# Redesigning a nanobody against a RelE/ParE family toxin

The target is a type II toxin-antitoxin system RelE/ParE family toxin from the Bacteroidota/Chlorobiota group, possibly one domain of a longer protein. The binder is a nanobody of 122 residues.

Target sequence: MTFSILLDRRAIDDIQEAIDYYEENEPGLGSKFEDDLNNRLVTLSENPFFQIRYDNVRCLPLKIYPYMIHYSVNEKQKTIIVRSVLNTFKDPKNWGKL

Starting nanobody sequence: QVQLQESGGGLVQAGGSLRLSCAASGRTFSNYVMGWFRQAPGKEREFVAAVNSDGSNTYNADSVKGRFTISRDNAKNTVSLQMNSLKPEDTAVYYCAANRLITHDADLWDYWGQGTQVTVSS

The two are predicted to dock like this:
Amino acid sequence: MTFSILLDRRAIDDIQEAIDYYEENEPGLGSKFEDDLNNRLVTLSENPFFQIRYDNVRCLPLKIYPYMIHYSVNEKQKTIIVRSVLNTFKDPKNWGKL
Amino acid sequence: QVQLQESGGGLVQAGGSLRLSCAASGRTFSNYVMGWFRQAPGKEREFVAAVNSDGSNTYNADSVKGRFTISRDNAKNTVSLQMNSLKPEDTAVYYCAANRLITHDADLWDYWGQGTQVTVSS
């Protein structure tokens, strides 16, 4: 059973910011970041039940780039809502409690 | 900009096969996730299948899994949808689409073709 992938506006903005950062660093890196992200999104669509980290939010790291997908799952509608995509080392205050 | 043109639609009997093709123009075709959506009369546009930028990973909606195969040829700037074991429920206008990100939300896809009609008769 596969889950539909939906993205919140915040996640879209996060992704665009990351793409811009990498593309400014080197032409073509933005596309490589997108490839890593898209491959991990496909992974989530096939198996979204990674550990809940806070509230109702689960996290999955990218494989190559130091970013984390923050998402929630609606099991009844079979959907994944990507809430944000954040640099792994850019920690909100509640991440510092780890 | 990316411009997309579908071809290969038509009338086919249930159980039959059909291959849709989508020709893309633009310098950055290989930077996009390519996908197919479909829209039956009176229904919202629904996700069918997607393929990542280099073709190494594909994703199908459950309703078409095992019957439809998406593929792309970046040298020819084309994406294809092989549709096997067609059912009357597959009757729809099929749209080729391009986006930087994979998502099932049609509203987030940046580029769209004009659509090609697929009709599956019983």

Residues are numbered sequentially along each chain. The structures and binding outcomes described here all come from a computer model's predictions, not from laboratory measurements.

The site on the toxin combines its N-terminal stretch, Met1 to Leu7, with helix residues between Ile12 and Glu46. It offers nonpolar patches (Ile12, Ile15, Leu41, Val42), polar asparagines (Asn38, Asn39) and acidic residues (Glu34, Asp35, Glu46). The nanobody reaches it mainly through CDR2 and CDR3. In the starting model, CDR3 residues Thr103 and His104 bond to the strand at Ile5, Arg100 forms a salt bridge with Glu34, and CDR2 lies near Asp35, Asn39 and Thr2.

Each variant below is built from the parent, meaning the best design so far. The first parent is the starting nanobody.

1. Q: What does Ser53→Ala + Leu101→Ile do? In the parent, CDR2's Ser53 hydrogen-bonds to the toxin's Asp35, and CDR3's Leu101 packs against its Ile15. A: There is a large predicted gain, and this variant becomes the parent. Ala53 only grazes Asp35, while Ile101 reaches both Ile15 and Glu34. The wider packing may help, but the swaps came together, and the lost hydrogen bond leaves the size of the gain unexplained.

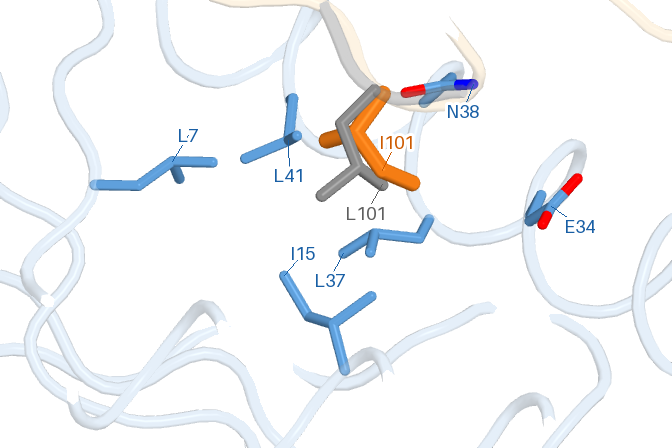
Close-up of Leu101→Ile, with the old side chain in gray, the new one in orange and toxin residues including Ile15 and Glu34 in blue. These views use one predicted model apiece and draw its polar contacts as dashes; the description keeps to bonds found in a majority of the models.

2. Q: How does CDR3 respond to Ile102→Ser + Thr103→Phe? Ile102 packs on the toxin's Asn38 and Leu41 and bonds to Asn38 through its backbone; the Thr103 side chain hydrogen-bonds to the backbone of Ile5 and packs on Leu7. A: Predicted binding is greatly reduced, so the parent stays. The model finds no reliable placement for either new residue. Serine offers less nonpolar surface, and phenylalanine cannot make threonine's side-chain hydrogen bond; either could contribute.

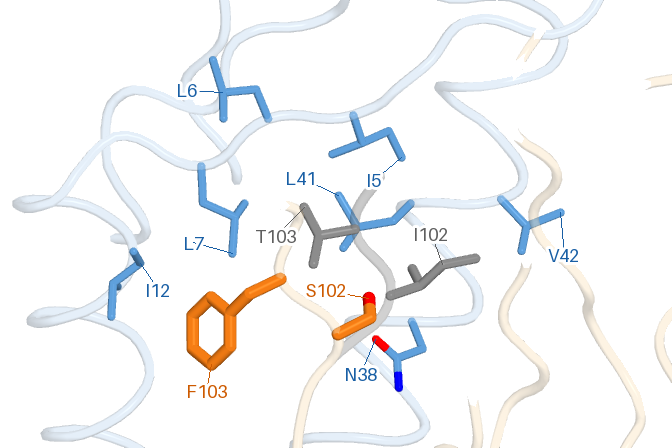
Close-up of Ile102→Ser and Thr103→Phe near toxin residues Ile5, Leu7, Asn38 and Leu41.

3. Q: What about Ile102→Gly + His104→Tyr? Ile102 covers Asn38 and Leu41, while His104 packs on Ser4 and Ile5 of the toxin and bonds to Ile5 through both its backbone and its side chain. A: The modelled interaction gets much weaker, and the parent is kept. Neither residue has a dependable position in the prediction. Glycine has no side chain to cover the nonpolar surface, which probably hurts, though tyrosine's share cannot be separated.

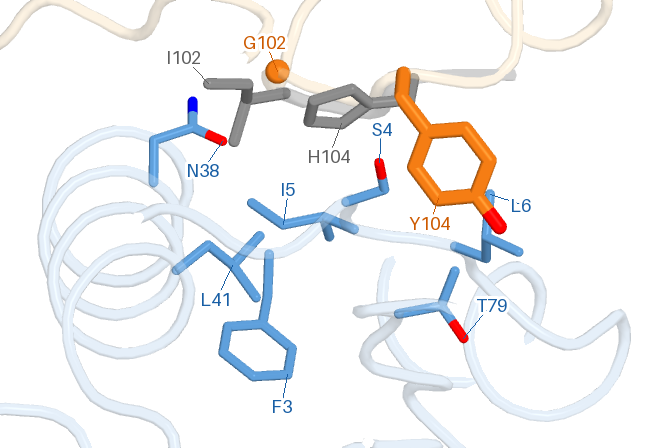
Close-up of Ile102→Gly and His104→Tyr, laid onto the parent's pose, near toxin residues Ser4, Ile5, Asn38 and Leu41.

4. Q: Can a small nonpolar residue serve at the strand contact, in the single swap His104→Val? The histidine packs on the toxin's Ser4 and Ile5, with backbone and side-chain hydrogen bonds to Ile5. A: A large predicted loss follows, and here it belongs to one swap alone. The parent does not change. The model gives Val104 no trustworthy pose. Valine's side chain cannot hydrogen-bond, so losing that link to Ile5 is a likely reason.

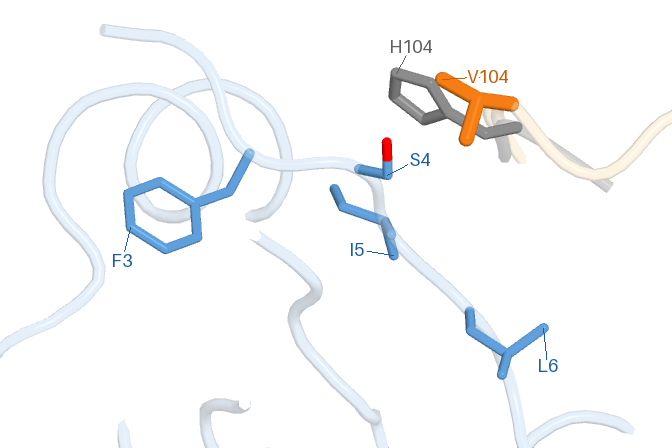
Close-up of His104→Val near toxin residues Ser4 and Ile5.

5. Q: How do two histidines fare, in Asn31→His + Ile102→His? CDR1's Asn31 lies only lightly against the toxin's Ser31 and Glu34; Ile102 packs on Asn38 and Leu41. A: Predicted binding falls sharply, and the parent carries on. No clear contacts can be read for either histidine. Replacing isoleucine with a more polar ring may suit Leu41 poorly, but the pair does not isolate that effect.

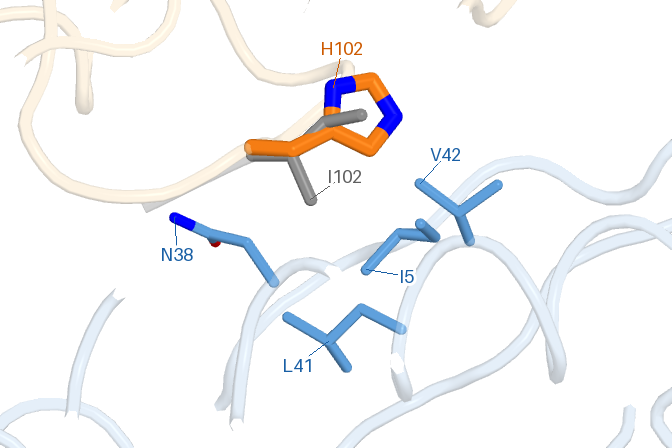
Close-up of Ile102→His, laid onto the parent's pose, near toxin residues Asn38 and Leu41.

6. Q: What happens with Tyr59→Gln + Arg100→Thr? CDR2's Tyr59 packs on the toxin's Thr2 and Ser45 and hydrogen-bonds to the backbone of Phe3. CDR3's Arg100 forms a salt bridge with Glu34 and a backbone hydrogen bond to Asn38. A: The modelled interaction is far weaker, leaving the parent in place. The new residues cannot be placed with confidence. Threonine carries no charge to pair with Glu34, a plausible cause, although the lost tyrosine may matter as well.

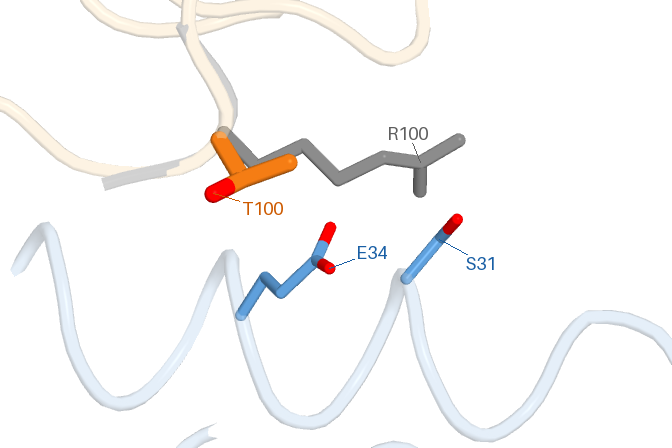
Close-up of Arg100→Thr, laid onto the parent's pose, near toxin residues Ser31 and Glu34.

7. Q: Does added positive charge suit the edge of CDR2, in Thr58→Lys + Tyr59→Arg? Thr58 makes slight contact with the toxin's Val42, and Tyr59 packs on Thr2 and Ser45 while bonding to the Phe3 backbone. A: The prediction is a large loss, and the parent remains. Lys58 finds no steady partner, and Arg59 only skims Thr2 and Ser45. Ile101 gains packing on Leu37, but Ile102 loses its packing on Asn38. Arginine lacks tyrosine's aromatic ring, which may explain the thinner packing.

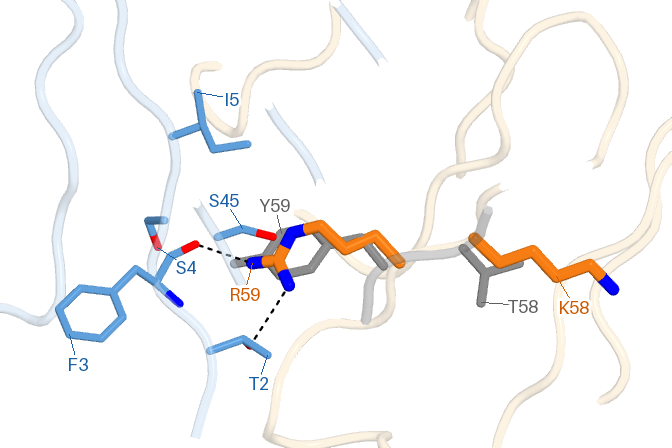
Close-up of Thr58→Lys and Tyr59→Arg near toxin residues Thr2, Phe3 and Ser45.

8. Q: What does Thr103→Ile + His104→Tyr do at the strand? Both parent residues hydrogen-bond to the backbone of the toxin's Ile5 through their side chains; Thr103 also packs on Leu7, and His104 on Ser4. A: Predicted binding drops by a wide margin, so the parent is unchanged. Neither replacement settles into a believable pose. Isoleucine's side chain cannot hydrogen-bond, which probably costs something here, but tyrosine arrived with it.

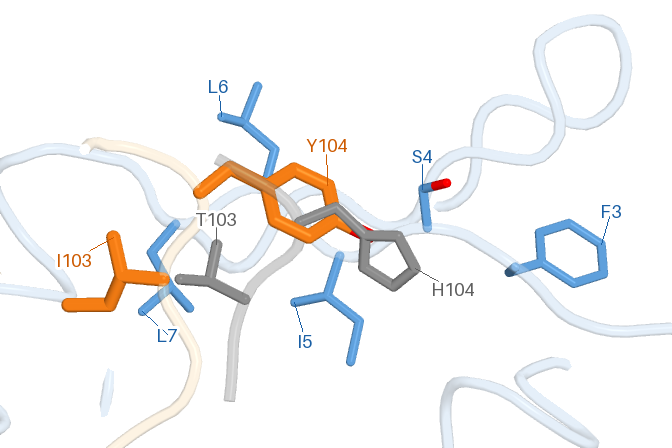
Close-up of Thr103→Ile and His104→Tyr near toxin residues Ser4, Ile5 and Leu7.

9. Q: Consider Val33→Ser + Asn57→Ala. CDR1's Val33 touches the toxin's Asn38 lightly, whereas CDR2's Asn57 hydrogen-bonds to Asn39 and packs on Val42. How does the interface respond? A: It becomes much weaker in the model, and the parent is retained. Contacts for both new residues are too uncertain to interpret. Alanine's side chain cannot hydrogen-bond to Asn39, a likely part of the loss.

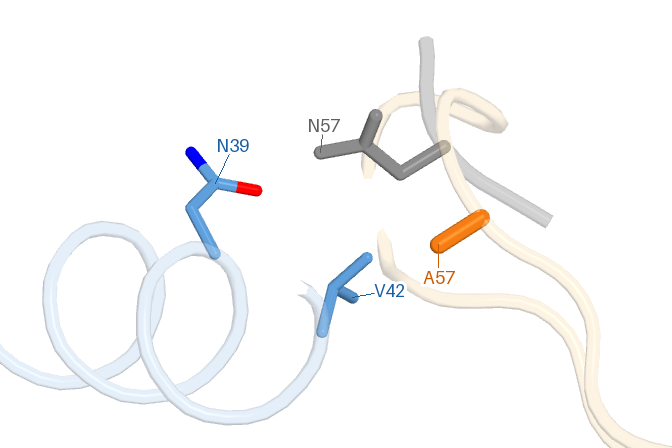
Close-up of Asn57→Ala near toxin residues Asn39 and Val42.

10. Q: What follows from Asn52→Ser + Thr103→Ile? Asn52 in CDR2 hydrogen-bonds to the toxin's Asn39; Thr103 in CDR3 bonds to the Ile5 backbone and packs on Leu7. A: Another large predicted loss, with no change of parent. The model is unsure where either residue goes. Isoleucine again removes a side-chain hydrogen bond, though the effect of serine at 52 stays hidden within the pair.

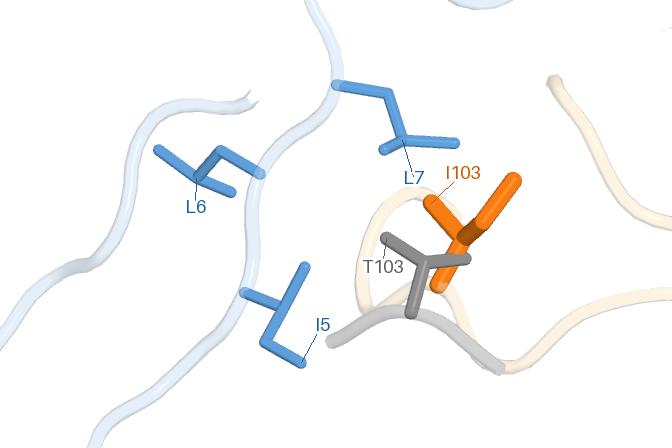
Close-up of Thr103→Ile near toxin residues Ile5 and Leu7.

11. Q: Would more polar character help, in Ile102→Asn + His104→Tyr? Ile102 packs on the toxin's Asn38 and Leu41, and His104 makes its paired hydrogen bonds with Ile5. A: Predicted binding is strongly reduced, and the parent holds. No firm contacts emerge at either position. Asparagine is a poorer match than isoleucine for nonpolar Leu41, which may contribute alongside the change at 104.

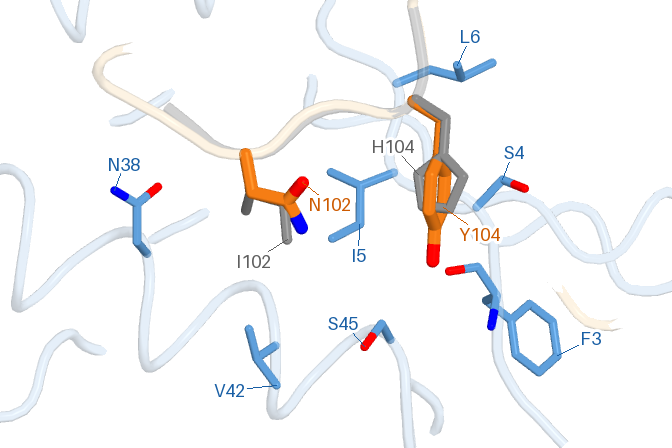
Close-up of Ile102→Asn and His104→Tyr, laid onto the parent's pose, near toxin residues Ser4, Ile5 and Asn38.

12. Q: How does Tyr59→Asp + Thr103→Ala behave? Tyr59 packs on the toxin's Thr2 and Ser45 and bonds to the Phe3 backbone; Thr103 bonds to the Ile5 backbone and packs on Leu7. A: The modelled interaction gets weaker, by a plain margin, and the parent stands. Asp59 bonds to the Met1 backbone and packs on Met1 and Val42, and Lys65 gains a salt bridge with Glu46. Yet Ala103 barely meets Ile5 and Leu7, and Asp62 loses its bonds to Thr2. Asp59 also sits near Glu46, where like charges probably repel.

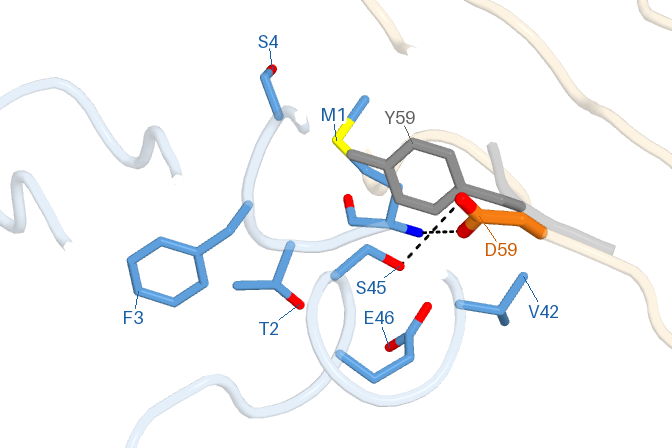
Close-up of Tyr59→Asp near toxin residues Met1, Thr2, Ser45 and Glu46.

13. Q: What does Asn52→Ile + Asn57→Ser change in CDR2? Both asparagines hydrogen-bond to the toxin's Asn39, and Asn57 also packs on Val42. A: Predicted binding is improved, and this variant becomes the parent. Ile52 packs across Asn38 and Asn39, while Ser57 keeps both of its predecessor's contacts. Extra nonpolar surface at 52, with one polar link preserved at 57, may account for the gain, but the pair does not show which swap matters.

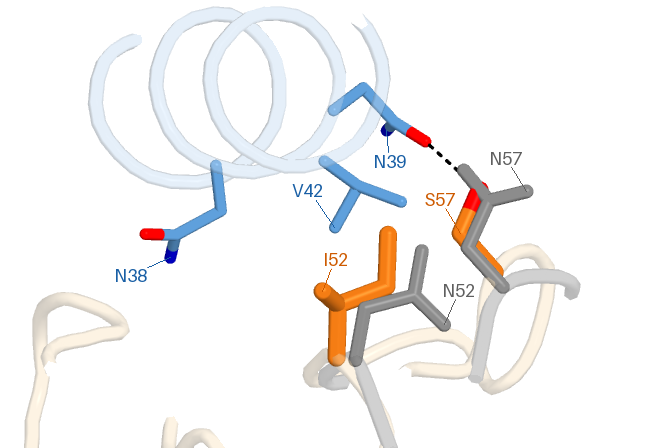
Close-up of Asn52→Ile and Asn57→Ser near toxin residues Asn38, Asn39 and Val42.

14. Q: What is the effect of Asp54→Ser alone? In the parent, this CDR2 aspartate sits close to the toxin's Asp35, another negative charge. A: There is a plain predicted gain, and the variant becomes the parent. Ser54 hydrogen-bonds to Asp35 through both backbone and side chain. Asn31 now packs on Ser31, Val33 on Asn38, and Ile52 on Asp35 as well, though Tyr59 loses its bond to Phe3. Relief of charge repulsion is the likely reason.

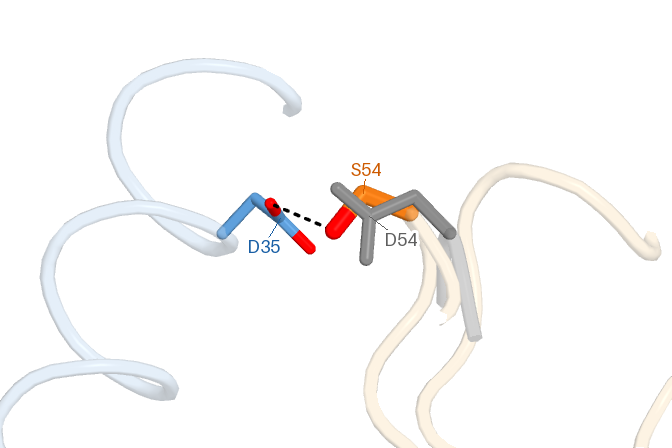
Close-up of Asp54→Ser near toxin residue Asp35.

15. Q: Can CDR2 take Ile52→His + Ser57→Leu? Ile52 packs on the toxin's Asp35, Asn38 and Asn39; Ser57 hydrogen-bonds to Asn39 and packs on Val42. A: The model predicts a large loss, and the parent is kept. His52 no longer packs on Asp35, and Leu57 packs on Asn39 without the hydrogen bond. Contacts from Asn31, Val33 and Ala53 disappear too. Leucine's inability to hydrogen-bond through its side chain probably contributes.

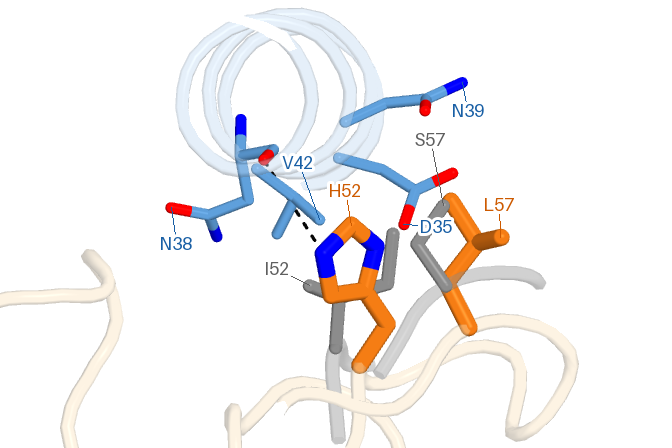
Close-up of Ile52→His and Ser57→Leu near toxin residues Asp35, Asn38, Asn39 and Val42.

16. Q: Finally, what of Thr103→Ile + His104→Glu? Thr103 bonds to the backbone of the toxin's Ile5 and packs on Leu7; His104 packs on Ser4 and bonds to Ile5 through backbone and side chain. A: Predicted binding is much reduced, so the parent stays. Ile103 keeps only Leu7, and Glu104 bonds to Ser4 but no longer to Ile5. Tyr59 regains its Phe3 bond, which evidently does not compensate. The lost links to Ile5 are the likeliest cause.

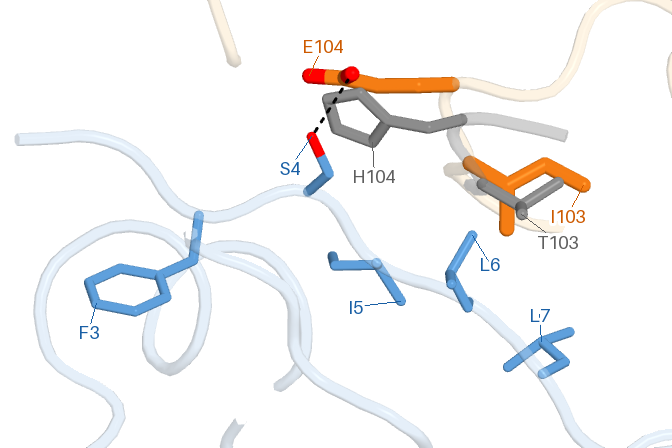
Close-up of Thr103→Ile and His104→Glu near toxin residues Ser4, Ile5 and Leu7.

The best design is therefore the variant from trial 14, with a large predicted gain over the starting nanobody. It carries Asn52→Ile, Ser53→Ala, Asp54→Ser, Asn57→Ser and Leu101→Ile.

Final nanobody sequence: QVQLQESGGGLVQAGGSLRLSCAASGRTFSNYVMGWFRQAPGKEREFVAAVIASGSSTYNADSVKGRFTISRDNAKNTVSLQMNSLKPEDTAVYYCAANRIITHDADLWDYWGQGTQVTVSS

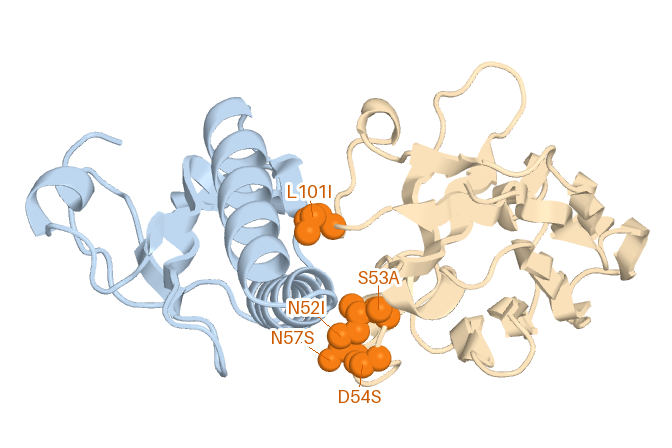
The whole final complex, with the toxin in pale blue, the nanobody in pale orange and the side chains that differ from the start shown as orange spheres.

What does this toxin want from a binder? The predictions favor a CDR3 that holds the strand at Ile5. His104 is the clearest case: valine fails there on its own, and tyrosine and glutamate fail in pairs. Thr103 seems to need its side-chain hydrogen bond as well as its modest size, since phenylalanine, isoleucine and alanine all lose, though always beside another swap. Isoleucine at 102 suits Asn38 and Leu41 better than serine, glycine, histidine or asparagine appears to, again judged only from pairs. Arg100 is worth keeping opposite Glu34, and Ile101 is part of a winning pair.

In CDR2, the best-supported lesson is to avoid negative charge facing Asp35: a small, neutral, polar serine at 54 improves the prediction by itself. Isoleucine at 52 and serine at 57 work well together, while the tested alternatives that drop the hydrogen bond from 57 to Asn39 lose. An aromatic tyrosine at 59 looks preferable to glutamine, arginine or aspartate, with the same caution about paired swaps.